Engineer: The target is a HigA family addiction module antidote from Betaproteobacteria: MGMHNPPHPGQLIQHEVIVPLGLSLEQAADKFQVDVQYLGAVLAGQVELSTELAKGLEDAGVSTARAWLAMQSAFDRSRAV

The starting nanobody is: QVQLQESGGGLVQPGGSLRLSCAASGSSLITYSVGWYRQDPGKGRELVALILPDDKTIYAGSVKGRFTISRDNAKNTVYLEMSSLKPEDTAVYYCNANRKILAPIYESFWGQGTQVTVSS

A model of the two together, with the target as the first chain:
């Protein structure tokens, strides 16, 4: 966890959630109830993690929505300067 | 089956504006997620902006605040309004229409692209 250089939350979702569960992008989008192209962009670090995705992760038993949104906020603050 | 035609690209100076259009034929875009992607030679394709069937919009961080995606269902067309253009925005811009048929099966259609060049 890079607190002084936090990774984009998509890196964490890809490596700590999707890969261990053996999900394709399409399967993950269905599981988290989000648009497949949106999810792909989040995993690629191009797009911020939305409240919808944070909720989908929480509903799937993966941490809490608050924790995911906090990681996005930390990432955003690290890039704003 | 959907056929997409992009238009509106061209040469523009830094700080300028362009409006790209993605006109669809064959079927209505109303049930599709429609996205604009861009690609430089030697690089991977990246999402620029996405508009969902419920008209929710999503933007890449690099264009947020400068680009606006919108949908005109009566004209079966999706637009990308680009402002405050930078040399880094130079790319071929592609339109994509994507729809879930039956999870996890999707259909996806691409246009042929339109060149945007931002140079002084």

How does it sit?

Analyst: Every structure and outcome here is computed, not measured. Numbering is sequential along each chain. Binder Ser33, Tyr37, Leu50, Leu52, Asn96 and Asn98 gather around target Asp35, Gln37 and Tyr38. CDR3 also reaches target Glu26, Asp30 and Val36, while the framework meets target Ala41, Gln46 and Glu48.

Engineer: CDR3's Ala103 rests against target Asp30. What does A103D do?

Analyst: The modelled interaction gets far weaker, with no reliable pose. The neighbouring carboxylates probably repel.

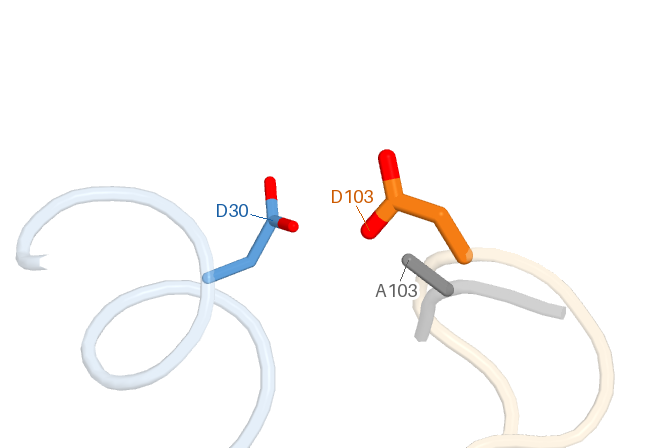
A103D beside target Asp30, with old side chains gray, new ones orange and target residues blue. Here and below, any dashes link polar atoms that lie close in one sampled model; the text goes by what most predictions agree on, which may be fewer bonds.

Engineer: And I58V/N98S? CDR2's Ile58 contacts target Tyr38 and Val47, and CDR3's Asn98 contacts target Gln37.

Analyst: The modelled interaction strengthens, making this the parent sequence, the baseline for further substitutions. Val58 keeps both contacts. Ser98 and the Ser33 backbone now hydrogen-bond to target Gln37, while Asn96 stops doing so. Smaller side chains may let the surfaces settle together, but neither earns separate credit.

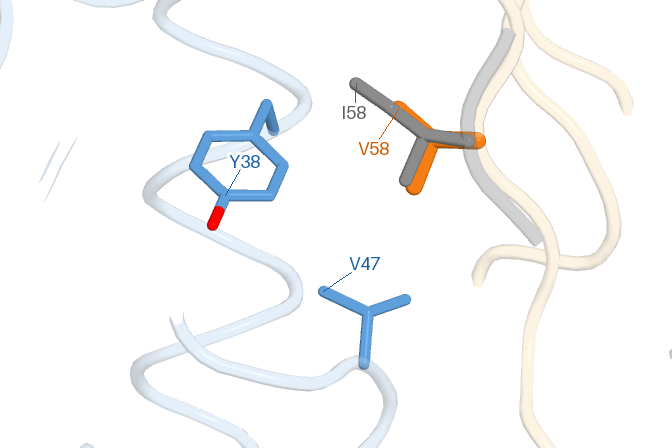
I58V with target Tyr38 and Val47.

Engineer: Lys56 in CDR2 only grazes target Glu52. What about K56R?

Analyst: It scores above the parent in prediction and is carried forward. Arg56 forms a salt bridge with that glutamate, probably helped by its broad, far-reaching guanidinium group. Ser98 trades its hydrogen bond to target Gln37 for packing.

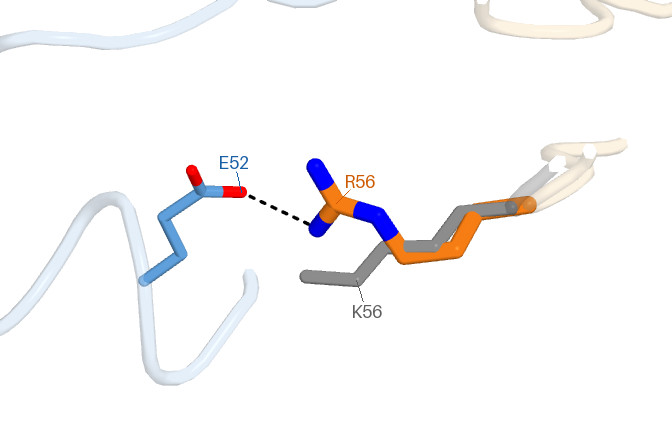
K56R with target Glu52.

Engineer: Take S33P/L52F. CDR1's Ser33 hydrogen-bonds to target Asp35 and Gln37, and CDR2's Leu52 lies against that aspartate.

Analyst: Predicted binding is far weaker, and no dependable pose emerges. Proline lacks both serine's hydroxyl and a backbone NH, and phenylalanine may crowd the site. Either could be responsible.

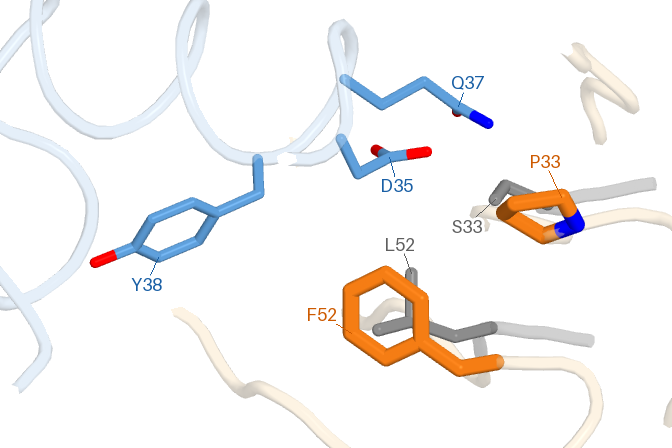
S33P/L52F with target Asp35, Gln37 and Tyr38.

Engineer: What of P104A/I105R in CDR3? Pro104 now touches target Gln27, and Ile105 has no lasting contact.

Analyst: The modelled interaction gets stronger, so both join the parent sequence. Ala104 still touches target Gln27, and Arg105 finds no steady partner. Asn96 gains packing on target Gln37, while Ala103 leaves target Asp30. The loop may relax, or positive charge may suit this acidic region, but the contacts don't settle it.

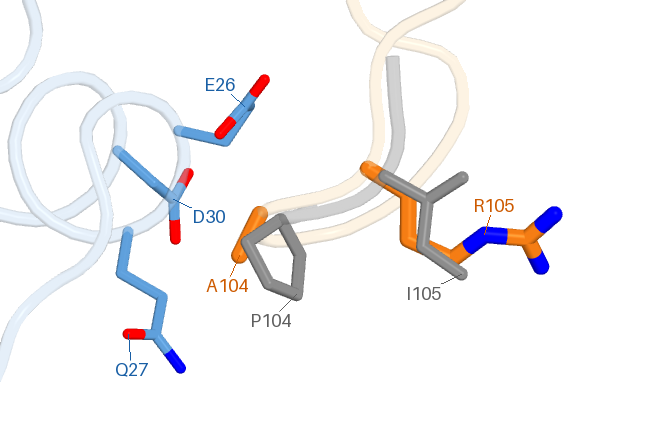
P104A/I105R with target Glu26, Gln27 and Asp30.

Engineer: In CDR2, Leu50 covers target Gln37 and Tyr38, and Leu52 meets target Asp35. How does L50T/L52G fare?

Analyst: Far below the parent in prediction, without a convincing pose. Shrinking both leucines probably removes too much packing surface.

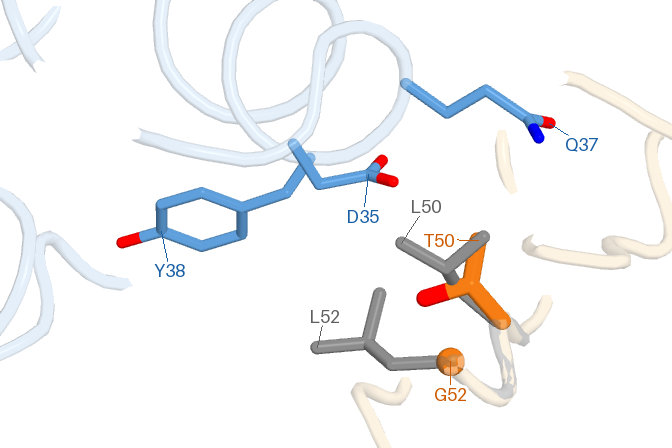
L50T/L52G overlaid on the parent's pose, with target Asp35, Gln37 and Tyr38.

Engineer: Arg56 pairs with target Glu52. What happens with R56S?

Analyst: The modelled interaction weakens. Short, neutral serine makes no steady contact, which suggests the salt bridge matters. Asn96 also loses its packing on target Gln37.

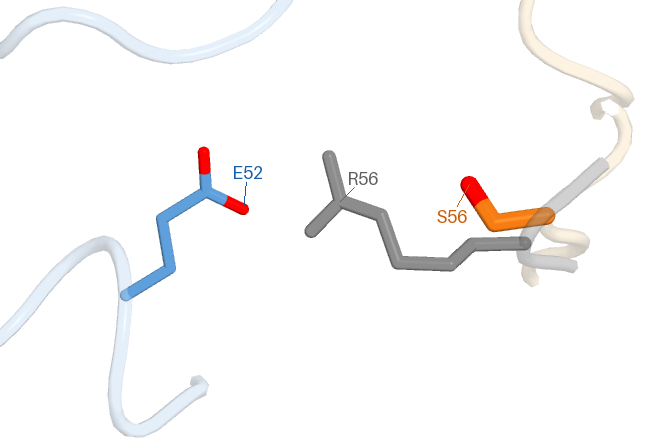
R56S with target Glu52.

Engineer: And V58L/S98T? Val58 sits against target Tyr38 and Val47, and Ser98 against target Gln37.

Analyst: This variant scores below the parent in prediction. Leu58 retains only the tyrosine contact, Thr98 still meets the glutamine, and Asn96's packing goes. Leucine's shape may fit poorly, though threonine could share the blame.

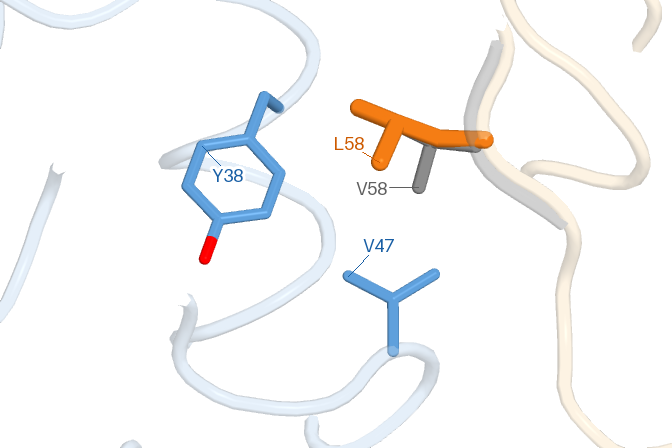
V58L with target Tyr38 and Val47.

Engineer: Consider L50A/Y106R. Leu50 contacts target Gln37 and Tyr38, while CDR3's Tyr106 lies on target Glu26 and Val36.

Analyst: The modelled interaction is much weaker, and the pose becomes uncertain. Losing both leucine's bulk and an aromatic face probably strips two packing patches, despite arginine's suitable charge.

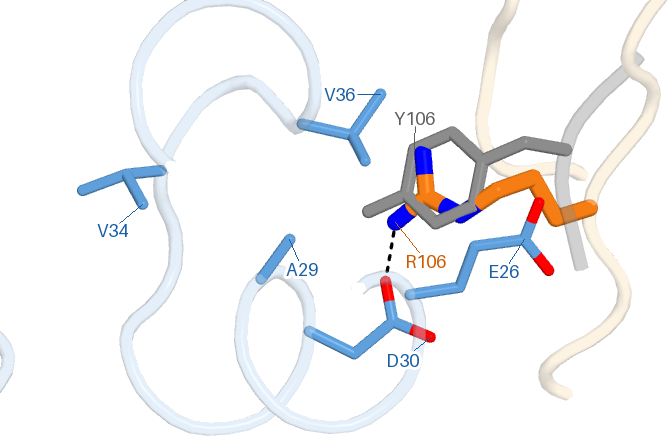
Y106R with target Glu26, Ala29, Asp30, Val34 and Val36.

Engineer: What about R56G/Y106W, replacing the partner of target Glu52 and the ring on target Glu26 and Val36?

Analyst: Predicted binding weakens. Trp106 keeps tyrosine's contacts and adds target Ala29, Asp35 and a backbone hydrogen bond with Glu26, but Gly56 holds nothing steadily. The missing salt bridge may outweigh those additions. Tryptophan alone is untested.

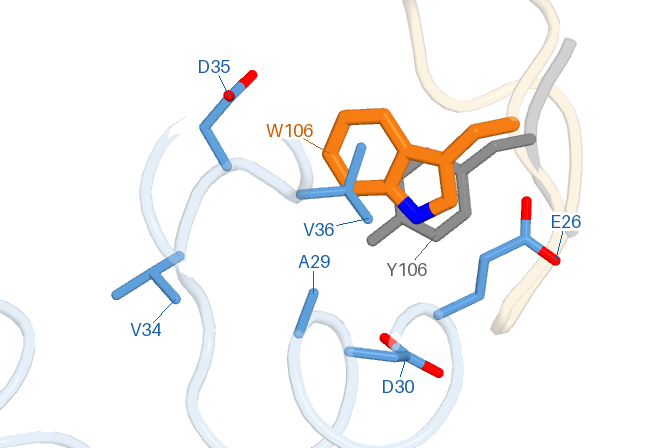
Y106W with target Glu26, Ala29, Asp30, Val34, Asp35 and Val36.

Engineer: CDR1's Gly35 just brushes target Gln37, which CDR3's Asn96 packs against and again hydrogen-bonds to. How does G35L/N96Q do?

Analyst: It scores far below the parent, with no trustworthy predicted pose. Both substitutions add bulk and may squeeze the glutamine out.

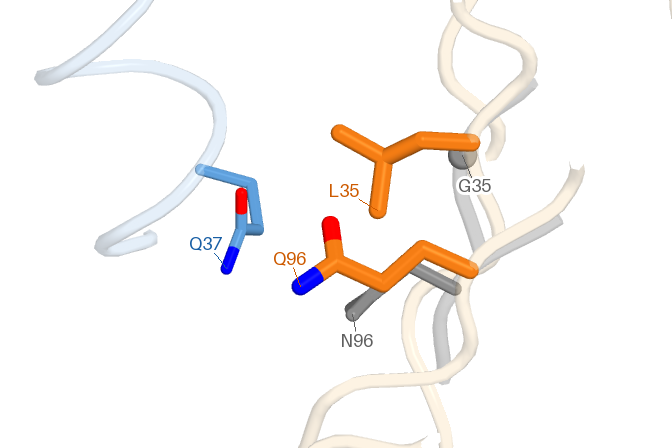
G35L/N96Q with target Gln37.

Engineer: And S33D/A104N? Ser33 bonds to target Asp35 and Gln37, and Ala104 touches target Gln27.

Analyst: The modelled interaction weakens sharply, leaving no clear pose. Asp33 would put negative charge beside target Asp35, a plausible cause, although Asn104 may contribute.

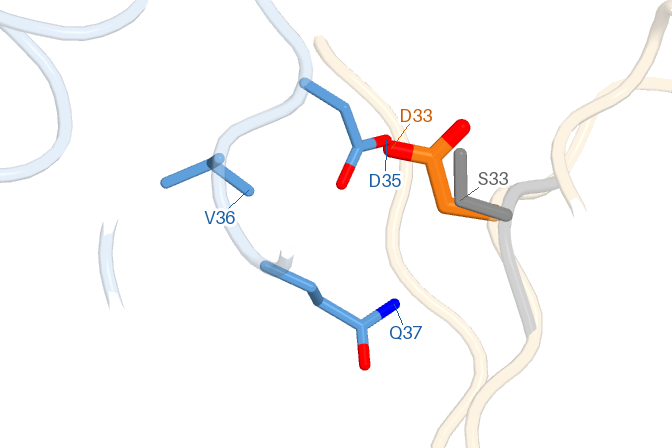
S33D overlaid on the parent's pose, with target Asp35, Val36 and Gln37.

Engineer: The binder's Val34, in CDR1, hardly reaches target Gln37. What does V34L do?

Analyst: Predicted binding gets far weaker. Leu34 has no steady target contact, and target Gln37 loses both Ser33's backbone hydrogen bond and Asn96's packing. This position usually faces the nanobody core, so extra bulk may displace its neighbours.

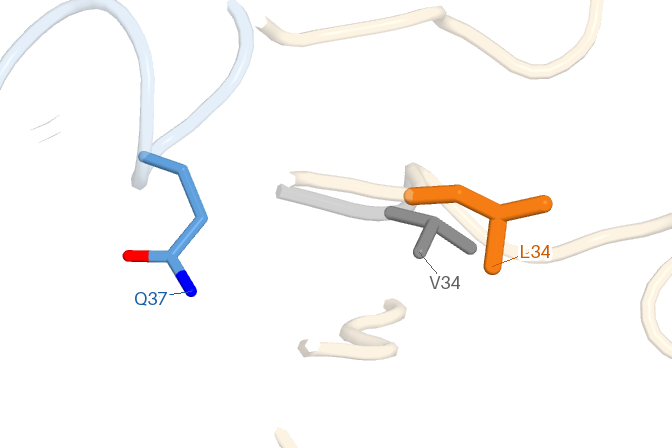
V34L with target Gln37.

Engineer: Take I30R/A104G. CDR1's Ile30 has no regular target contact, and Ala104 meets target Gln27.

Analyst: The modelled interaction is about unchanged, so the parent stays. Arg30 finds no partner, and Gly104 only skims target Glu26, Gln27 and Asp30. Alanine's methyl group seems dispensable.

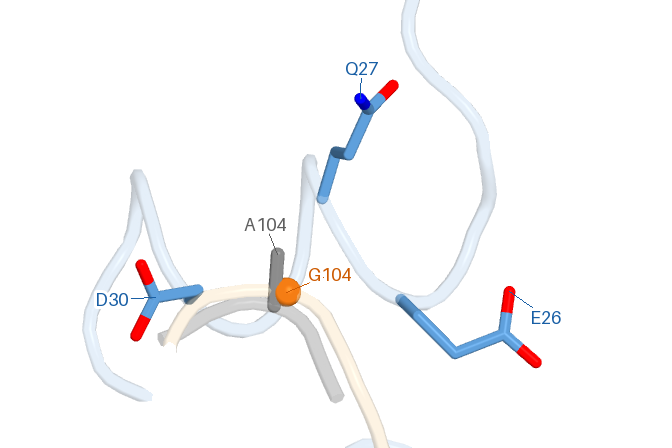
A104G with target Glu26, Gln27 and Asp30.

Engineer: How about V58F, where the valine touches target Tyr38 and Val47?

Analyst: It scores level with the parent in prediction and isn't kept. Phe58 preserves both contacts, though Asn96's packing lapses. Reaching both target residues appears to matter more than size.

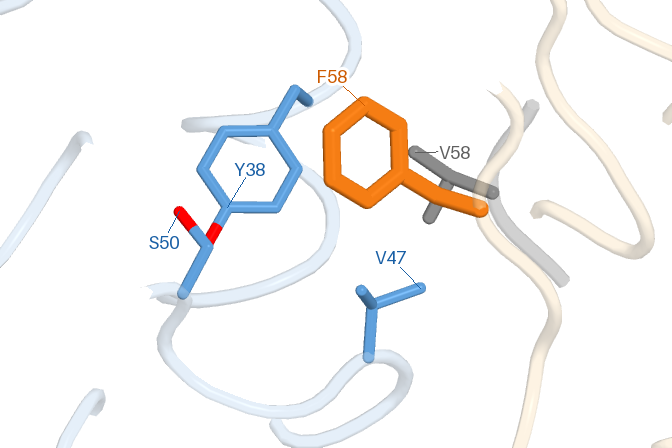
V58F with target Tyr38, Val47 and Ser50.

Engineer: And G35H/Y106H? Gly35 grazes target Gln37, and Tyr106 covers target Glu26 and Val36.

Analyst: The modelled interaction becomes far weaker, with no settled pose. His35 may crowd the glutamine, as suspected for leucine, while His106 offers a smaller, more polar ring. Their effects can't be separated.

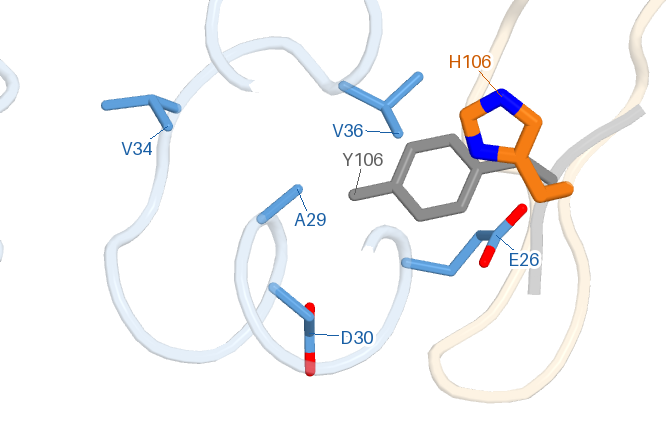
Y106H overlaid on the parent's pose, with target Glu26, Ala29, Asp30, Val34 and Val36.

Engineer: Neither CDR2's Asp54 nor CDR3's Leu102 steadily touches the target. What comes of D54N/L102R?

Analyst: Predicted binding hardly moves, and the parent stands. Neither new residue engages the target, and Asn96's packing drops away. Positive charge without a partner seems to add little here.

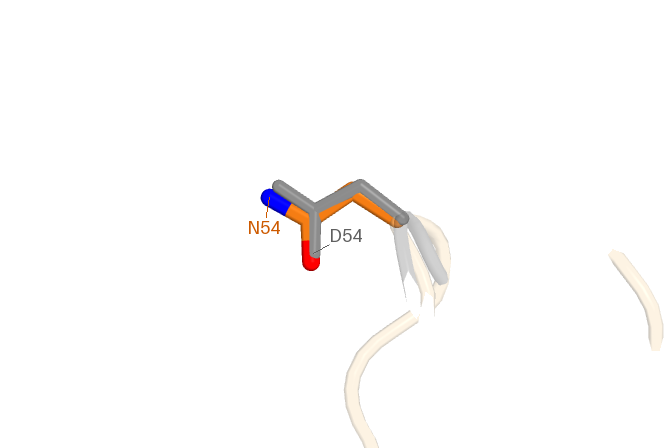
D54N, with no target residue near enough to draw.

Engineer: Which design comes out best overall?

Analyst: The one carrying K56R/I58V/N98S/P104A/I105R. It scores far above the start in prediction, with a moderately confident interface. Its sequence is: QVQLQESGGGLVQPGGSLRLSCAASGSSLITYSVGWYRQDPGKGRELVALILPDDRTVYAGSVKGRFTISRDNAKNTVYLEMSSLKPEDTAVYYCNASRKILAARYESFWGQGTQVTVSS

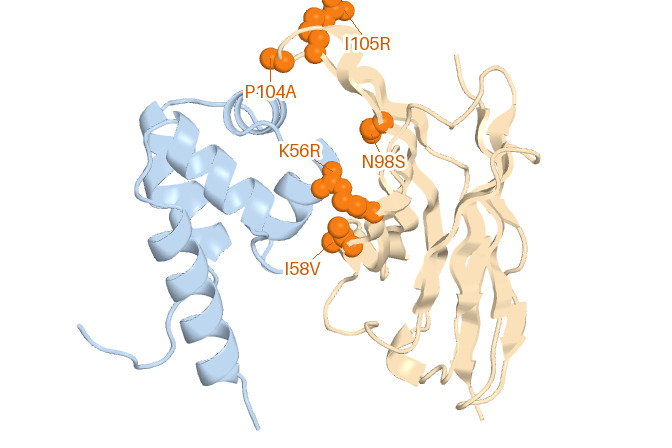
The final complex, with target pale blue, binder pale orange and changed side chains as orange spheres.

Engineer: What does this target want from a binder?

Analyst: The predictions favor a close fit around target Gln37, provided by binder Ser33, Tyr37, Asn96 and Ser98, with Val34 and Gly35 left compact. They favor hydrophobic packing from Leu50, Leu52 and Tyr106, and a side chain at 58 that reaches both target Tyr38 and Val47.

Positive charges should have partners: binder Arg56 with target Glu52, Lys64 with Glu48, and Lys100 with Asp30. Only the first pairing is probed by substitution. The framework contacts from binder Glu46, Leu47 and Gly61 to target Gln46 are likewise untested.

The predictions argue against acidic residues facing target Asp30 or Asp35, extra bulk around target Gln37, and shrinking the CDR2 leucines. Much of that evidence comes from paired substitutions, so the clearest individual warnings are A103D, V34L and R56S.